The starting design was a 69-residue helical minibinder that found no well-defined position on its target, an IS3 family transposase from an uncultured Fusobacterium species. All structures and binding effects described here were computed, not measured in the laboratory.

Target sequence: MRRGSDIRKYLHLKFLAIKEIASSNNYSIKFLCEILKVNRKSYYKWLKRIPSKREKENEIIKEKILEIHNRVEGIYSSRRMTMNINRELDKKYSCKRIYRLKKEEVISSYIRFYNEKKLQKI

Starting binder sequence: EDLEEEFEEAREEFKEDFGDEYEPIFDLMTSDEEQEEFVSIFKLVRKNGKSPEDVIFLYHIIILLNLLE

Structure prediction before any mutation:
């Protein structure tokens, strides 16, 4: 039903969420893997991987996406965000790549917000 | 079926613990798929001794992940 490359990208987002939730909360990795329906051995393998040059570049792009988002109070389309990123970083990244990285940043921001809210209650 | 009963039990527990604050979220869970996913998360979270607030957070993460494909 789903293409193999799409499944891997979806799995990457789940692993990222588990890592970020676990870093700021007392949830066990076992529990998070059960909730998100991912294999725990696969998560630890992903966690121990060495980030590629592409992954390191993706982090830089995500930082710029967040910077632009904070500077612009409206919602940018994927195309408009891509044009701004390429202009500011002097690059030619695809719209598909920027769209995926925006999705990752949304998840990270929500987890960060929840973690900050939970700490304020304590 | 058991799903509707389990969903209503979870909804009542949230109301007892948190009052009406979360009722709008439950009103939006109208499909069997949404209710089944929430109940599954609820059982797993409660089995592990986590709060109803944690259930809502984890449910939102799953919904966001599904929307992002």
């Amino acid at each position: 039903m789903r293409r193999g490359s799409d499944i891997r990208k979806y799995l990457h987002l789940k692993f990222l969420a588990i890592k970020e939730i676990a870093s700021s909360n007392n949830y066990s990795i076992k529990f998070l893997c059960e909730i998100l329906k991912v294999n725990r051995k696969s998560y630890y393998k992903w966690l121990k991987r060495i980030p590629s040059k592409r992954e390191k570049e993706n982090e830089i792009i995500k930082e710029k996406i967040l910077e632009i988002h904070n500077r612009v109070e409206g919602i940018y389309s994927s195309r408009r965000m891509t044009m701004n990123i390429n202009r500011e970083l002097d690059k030619k990244y695809s719209c598909k790549r920027i769209y995926r990285l925006k999705k990752e940043e949304v998840i990270s921001s929500y987890i960060r917000f929840y973690n900050e809210k939970k700490l304020q209650k304590i | 079926e058991d799903l509707e009963e389990e969903f209503e039990e979870a909804r009542e527990e949230f109301k007892e613990d948190f009052g009406d604050e979360y009722e709008p979220i439950f009103d939006l869970m109208t499909s069997d798929e949404e209710q089944e996913e929430f109940v599954s998360i609820f059982k797993l979270v409660r089995k592990n001794g986590k709060s109803p607030e944690d259930v809502i957070f984890l449910y939102h993460i799953i919904i966001l992940l599904n929307l992002l494909e």

With proline in place of Glu1 and glutamine in place of His60, predicted binding was far stronger than for the starting design. The binder now adopted a defined position, with Gln60 in helix 4 lying against target Tyr110 and hydrogen bonding to it. Pro1, at the binder's N terminus, made no lasting contact, though its effect was not tested separately. This design became the running best.

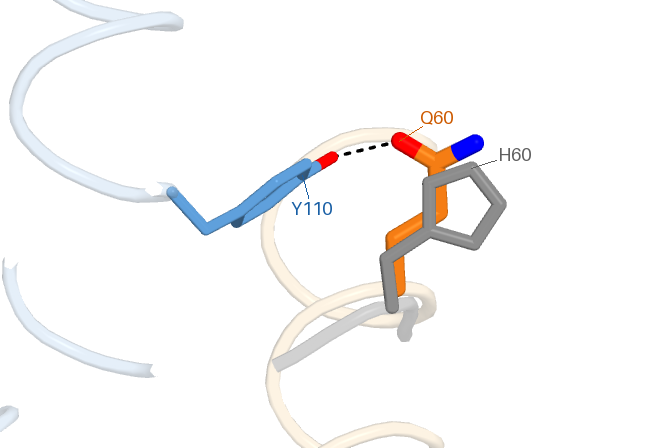
Glutamine (new side chain, orange) in place of His60 (old side chain, gray), with target Tyr110 (blue). Here and below, any dashes link polar atoms that lie close in one sampled model; a bond that most other predictions lack is treated as absent in the text.

Leucine in place of Phe57 and isoleucine in place of Leu65 left the binder's modelled hold looser. In helix 4, Leu57 kept target Tyr110 and Tyr114 but lost Ile21, while Ile65 kept target Leu13 and exchanged Leu36 and Ile107 for Tyr10 and Lys14. Both thus gave up nonpolar partners, a plausible cause of the decline, and neither was kept.

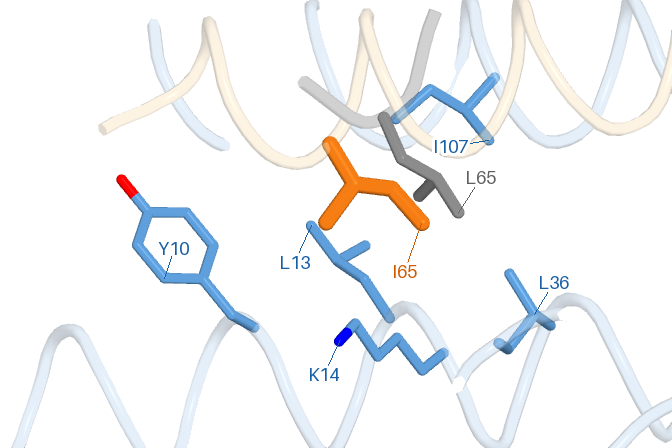
Isoleucine in place of Leu65, with target Tyr10, Leu13, Lys14, Leu36 and Ile107.

In the design with methionine in place of Lys47 and valine in place of Leu58, the predicted interaction was greatly weakened. Lys47 in helix 3 had made no consistent contact, whereas Leu58 in helix 4 had rested on target Phe31 and Ile35. The binder could no longer be placed reliably, perhaps because valine was too short for that patch or less suited to a helix. Both changes were dropped.

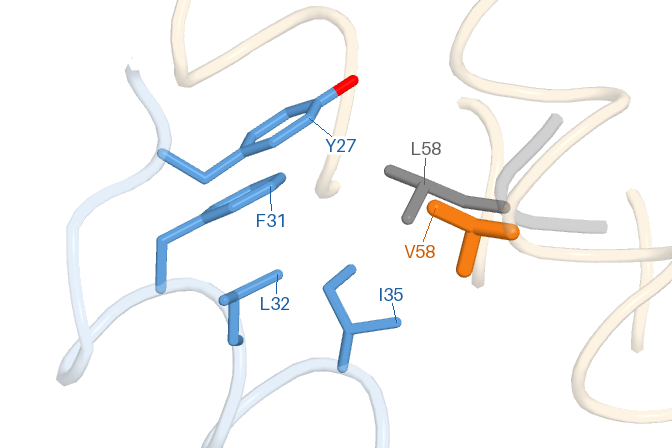
Valine in place of Leu58, with target Tyr27, Phe31, Leu32 and Ile35.

Threonine in place of Val45 and glutamine in place of Glu69 were expected to raise affinity. In helix 3, Val45 had only grazed target Phe31, whereas threonine settled against it. At the binder's C terminus, Gln69 stayed on target Tyr10 but lost the glutamate's salt bridge to target Arg2, suggesting that this charge pair was dispensable. Both changes entered the running best.

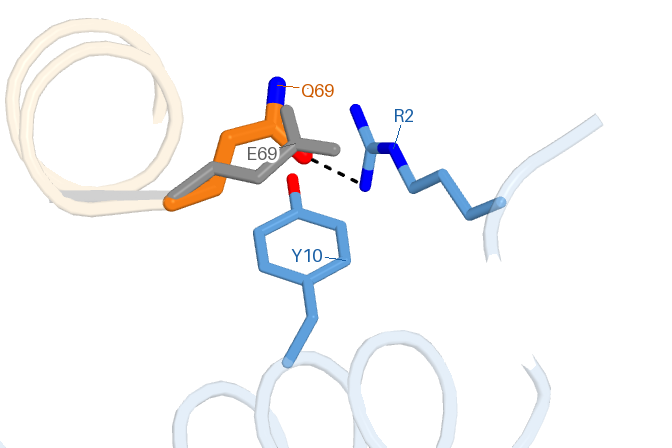
Glutamine in place of Glu69, with target Arg2 and Tyr10.

Against the running best, the design with tyrosine in place of Phe7 and valine in place of Leu65 lost on predicted affinity. Position 7, in helix 1, had no stable target partner in either form. Leu65 had reached target Tyr10, Leu13, Leu36 and Ile107, but valine met only Lys14, probably leaving the nonpolar pocket underfilled. New contacts elsewhere did not compensate, and the pair was discarded.

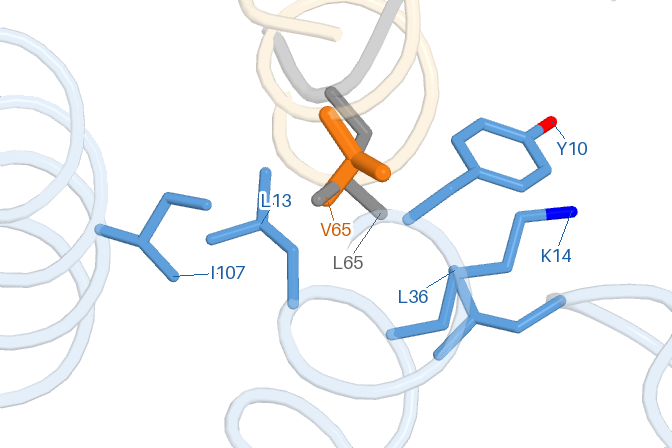
Valine in place of Leu65, with target Tyr10, Leu13, Lys14, Leu36 and Ile107.

In terms of computed binding, methionine in place of Leu44 with arginine in place of Gln60 was neither a clear gain nor a clear loss. Met44 in helix 3 kept target Ile35 but lost Glu34, and Arg60 lay against target Tyr110 without the glutamine's hydrogen bond. New polar links, from binder Glu37 to target Lys37 and binder Asp54 to target Tyr114, may have offset these losses. The running best was unchanged.

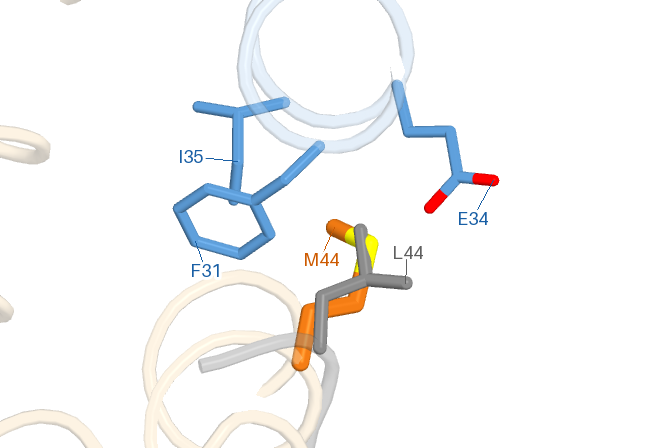
Methionine in place of Leu44, with target Phe31, Glu34 and Ile35.

With tyrosine in place of Leu65 and alanine in place of Leu68, predicted binding was far weaker. Leu68 in helix 4 had covered target Lys103, Val106 and Ile107, with a backbone hydrogen bond to Lys103. Alanine presumably covered too little, and tyrosine may have crowded the pocket around position 65, but no dependable complex emerged to show either effect. Neither change was retained.

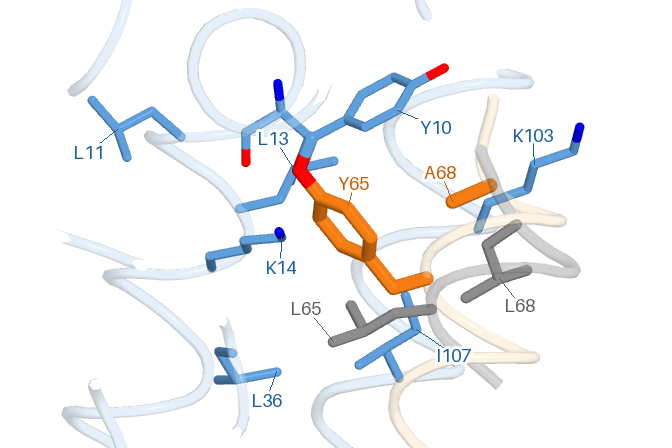
Tyrosine in place of Leu65 and alanine in place of Leu68, with target Tyr10, Leu13, Leu36, Lys103 and Ile107.

Histidine in place of Leu44 and tyrosine in place of Asp54 left the predicted hold much looser. Leu44 had touched target Glu34 and Ile35, and Asp54 in helix 4 had hydrogen bonded to target Tyr27. The binder lost its defined position, possibly because of the added polarity at 44 or the added bulk at 54, and the pair was set aside.

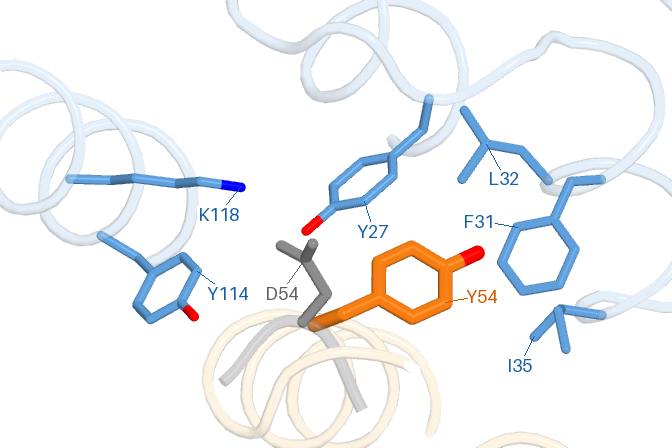
Tyrosine in place of Asp54, with target Tyr27, Phe31, Tyr114 and Lys118.

In the design with asparagine in place of Phe57 and serine in place of Ile61, the modelled interaction was greatly weakened. Both original helix 4 residues had contacted target Ile21 and Tyr110, with Phe57 also reaching target Tyr114 and Ile61 target Ile111. Small polar side chains probably could not bury this hydrophobic surface. No reliable placement remained, and the changes were dropped.

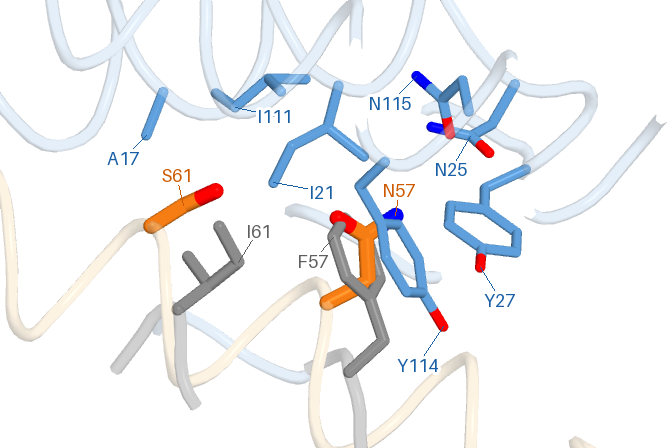
Asparagine in place of Phe57 and serine in place of Ile61, with target Ile21, Tyr27, Ile111 and Tyr114.

Glutamine in place of Lys50 and tyrosine in place of Leu65 were expected to lower affinity sharply. Lys50, in the loop before helix 4, had leaned on target Tyr27 and hydrogen bonded to the backbone of target Asn26. As in the earlier design with Tyr65, the binder's position became uncertain, which cast suspicion on the bulky ring without isolating it. The running best stood.

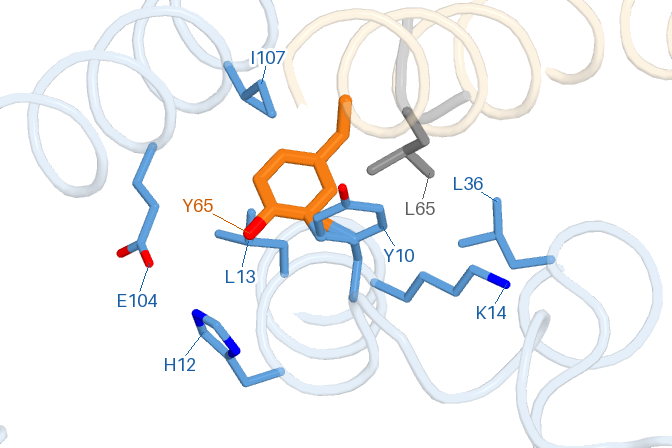
Tyrosine in place of Leu65, with target Tyr10, Leu13, Leu36 and Ile107.

Against the running best, the design with aspartate in place of Glu23 and histidine in place of Lys50 won on predicted affinity by a wide margin. Position 23, in helix 2, had no persistent contact before or after. His50 gave up the bond to target Asn26 but touched target Phe31 as well as Tyr27, and its flat ring may have suited this aromatic pair. Binder Phe57 and Leu58 also gained target Tyr27, although Leu58 left target Ile35. Both changes were carried forward.

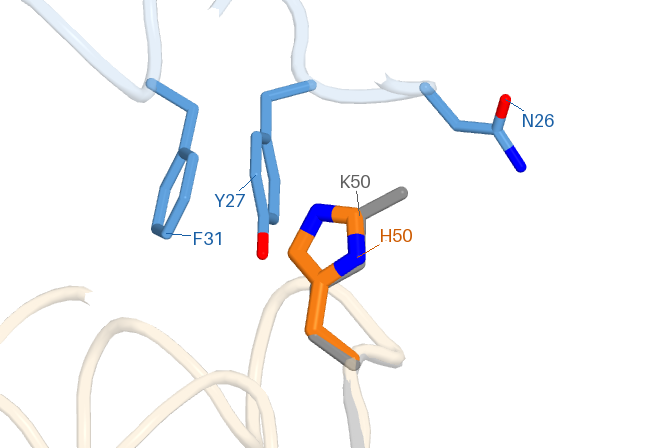
Histidine in place of Lys50, with target Asn26, Tyr27 and Phe31.

In terms of predicted binding, valine in place of His50 with aspartate in place of Glu53 was a step backward. Val50 still touched target Tyr27 and Phe31, and Asp53 in helix 4 kept the salt bridge to target Lys121 while adding a backbone hydrogen bond to target Tyr114. These contacts did not explain the decline, but elsewhere binder Phe57 and Leu58 lost target Tyr27, and binder Leu44 lost target Phe31. Neither change was kept.

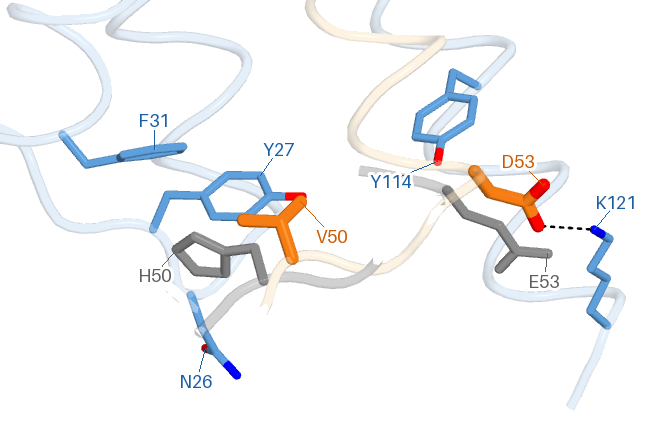
Valine in place of His50 and aspartate in place of Glu53, with target Tyr27, Phe31, Tyr114 and Lys121.

With valine in place of His50 and tyrosine in place of Leu68, computed binding was weaker than for the running best. Val50 again kept its aromatic partners, but Tyr68 met target Leu13 instead of Lys103, Val106 and Ile107, suggesting that the ring did not fit the leucine's site. The salt bridge from binder Glu53 to target Lys121 also disappeared. The pair was discarded.

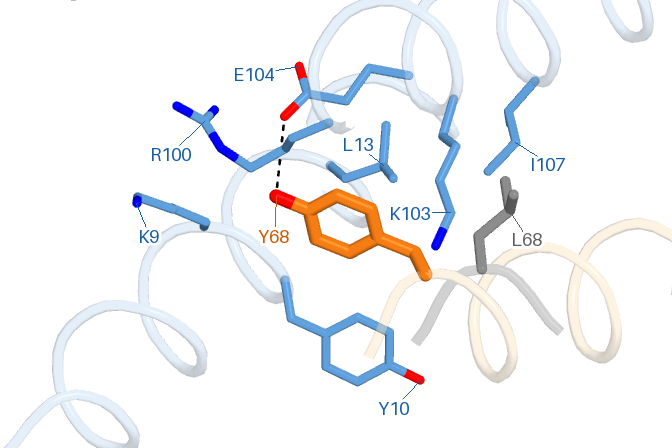
Tyrosine in place of Leu68, with target Leu13, Lys103 and Ile107.

Methionine in place of Thr45 and isoleucine in place of Asp54 left the modelled hold far looser. Isoleucine could not supply the aspartate's hydrogen bond to target Tyr27, and methionine may have been too long for the space beside target Phe31. Without a well-defined complex, the cause remained uncertain. The running best was retained.

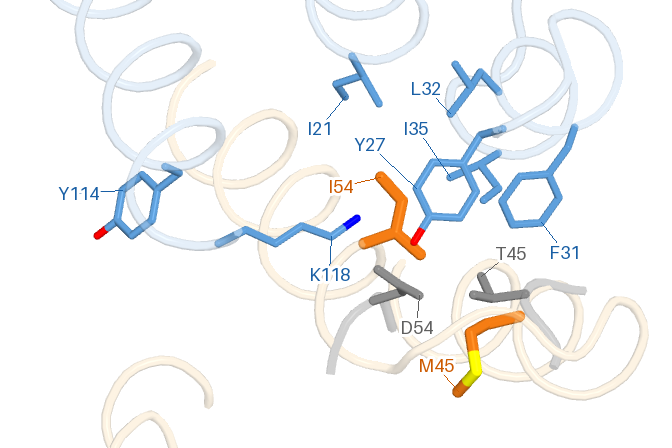
Isoleucine in place of Asp54 and methionine in place of Thr45, with target Tyr27, Phe31, Ile35 and Tyr114.

In the design with glutamate in place of Gln60 and isoleucine in place of Leu68, the predicted interaction was weakened. Glu60 preserved the hydrogen bond to target Tyr110. Ile68 kept target Lys103 and Ile107 and gained Leu13, but lost its backbone hydrogen bond and, like binder Leu64, its contact with target Val106. Branching close to the backbone may have shifted this end of the helix. Both changes were dropped.

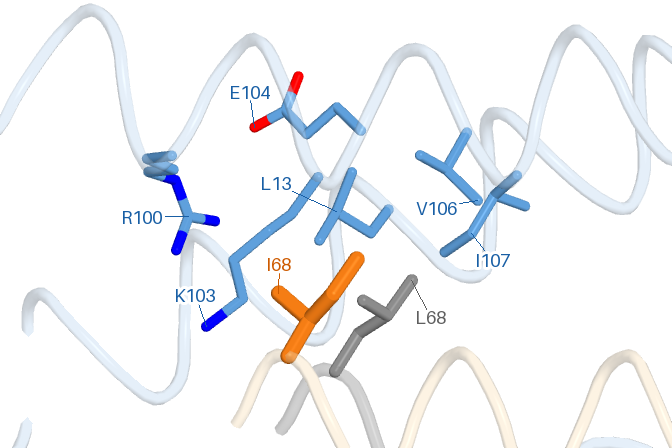
Isoleucine in place of Leu68, with target Leu13, Lys103, Val106 and Ile107.

Leucine in place of Thr45 and tryptophan in place of Phe57 were expected to lower affinity greatly. Thr45 had rested on target Phe31, and Phe57 had sat among target Ile21, Tyr27, Tyr110 and Tyr114. Either larger side chain may have overfilled its site, as the binder no longer took a settled position. Neither was adopted.

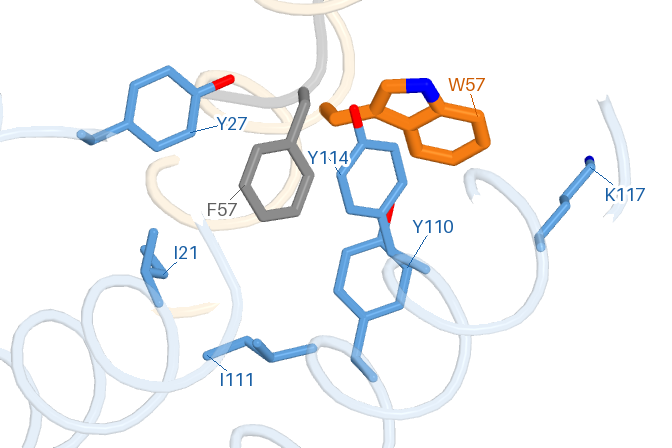
Tryptophan in place of Phe57, with target Ile21, Tyr27, Tyr110 and Tyr114.

The best design overall combined Pro1, Asp23, Thr45, His50, Gln60 and Gln69. It had a confidently modelled interface and was predicted to bind far better than the starting design.

Final binder sequence: PDLEEEFEEAREEFKEDFGDEYDPIFDLMTSDEEQEEFVSIFKLTRKNGHSPEDVIFLYQIIILLNLLQ

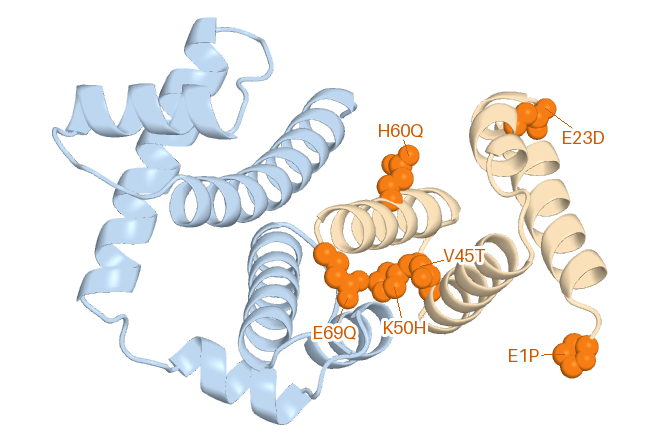
The final complex, with the target in pale blue, the binder in pale orange and side chains that differ from the start as orange spheres.

The predictions favored a binder that laid the hydrophobic face of helix 4 along the target. Phe57 and Ile61 covered the surface around target Ile21 and Tyr110, Ile62 met target Ile35 and Leu36, and leucines at 64, 65 and 68 surrounded target Ile107. Target Tyr27 and Phe31 formed a further patch, served in the best design by histidine at 50, leucines at 44 and 58, and a compact threonine at 45. Polar partners completed the interface: Glu53 for target Lys121, Asp54 for target Tyr27, Gln60 for target Tyr110 and Asn66 for target Tyr10. Because changes came in pairs, preferences at single positions remained inferences. With that caveat, the predictions favored keeping phenylalanine at 57 and avoiding valine at 58, serine at 61, long side chains at 45, bulky hydrophobic ones at 54, and smaller, beta-branched or aromatic replacements for the leucines at 65 and 68.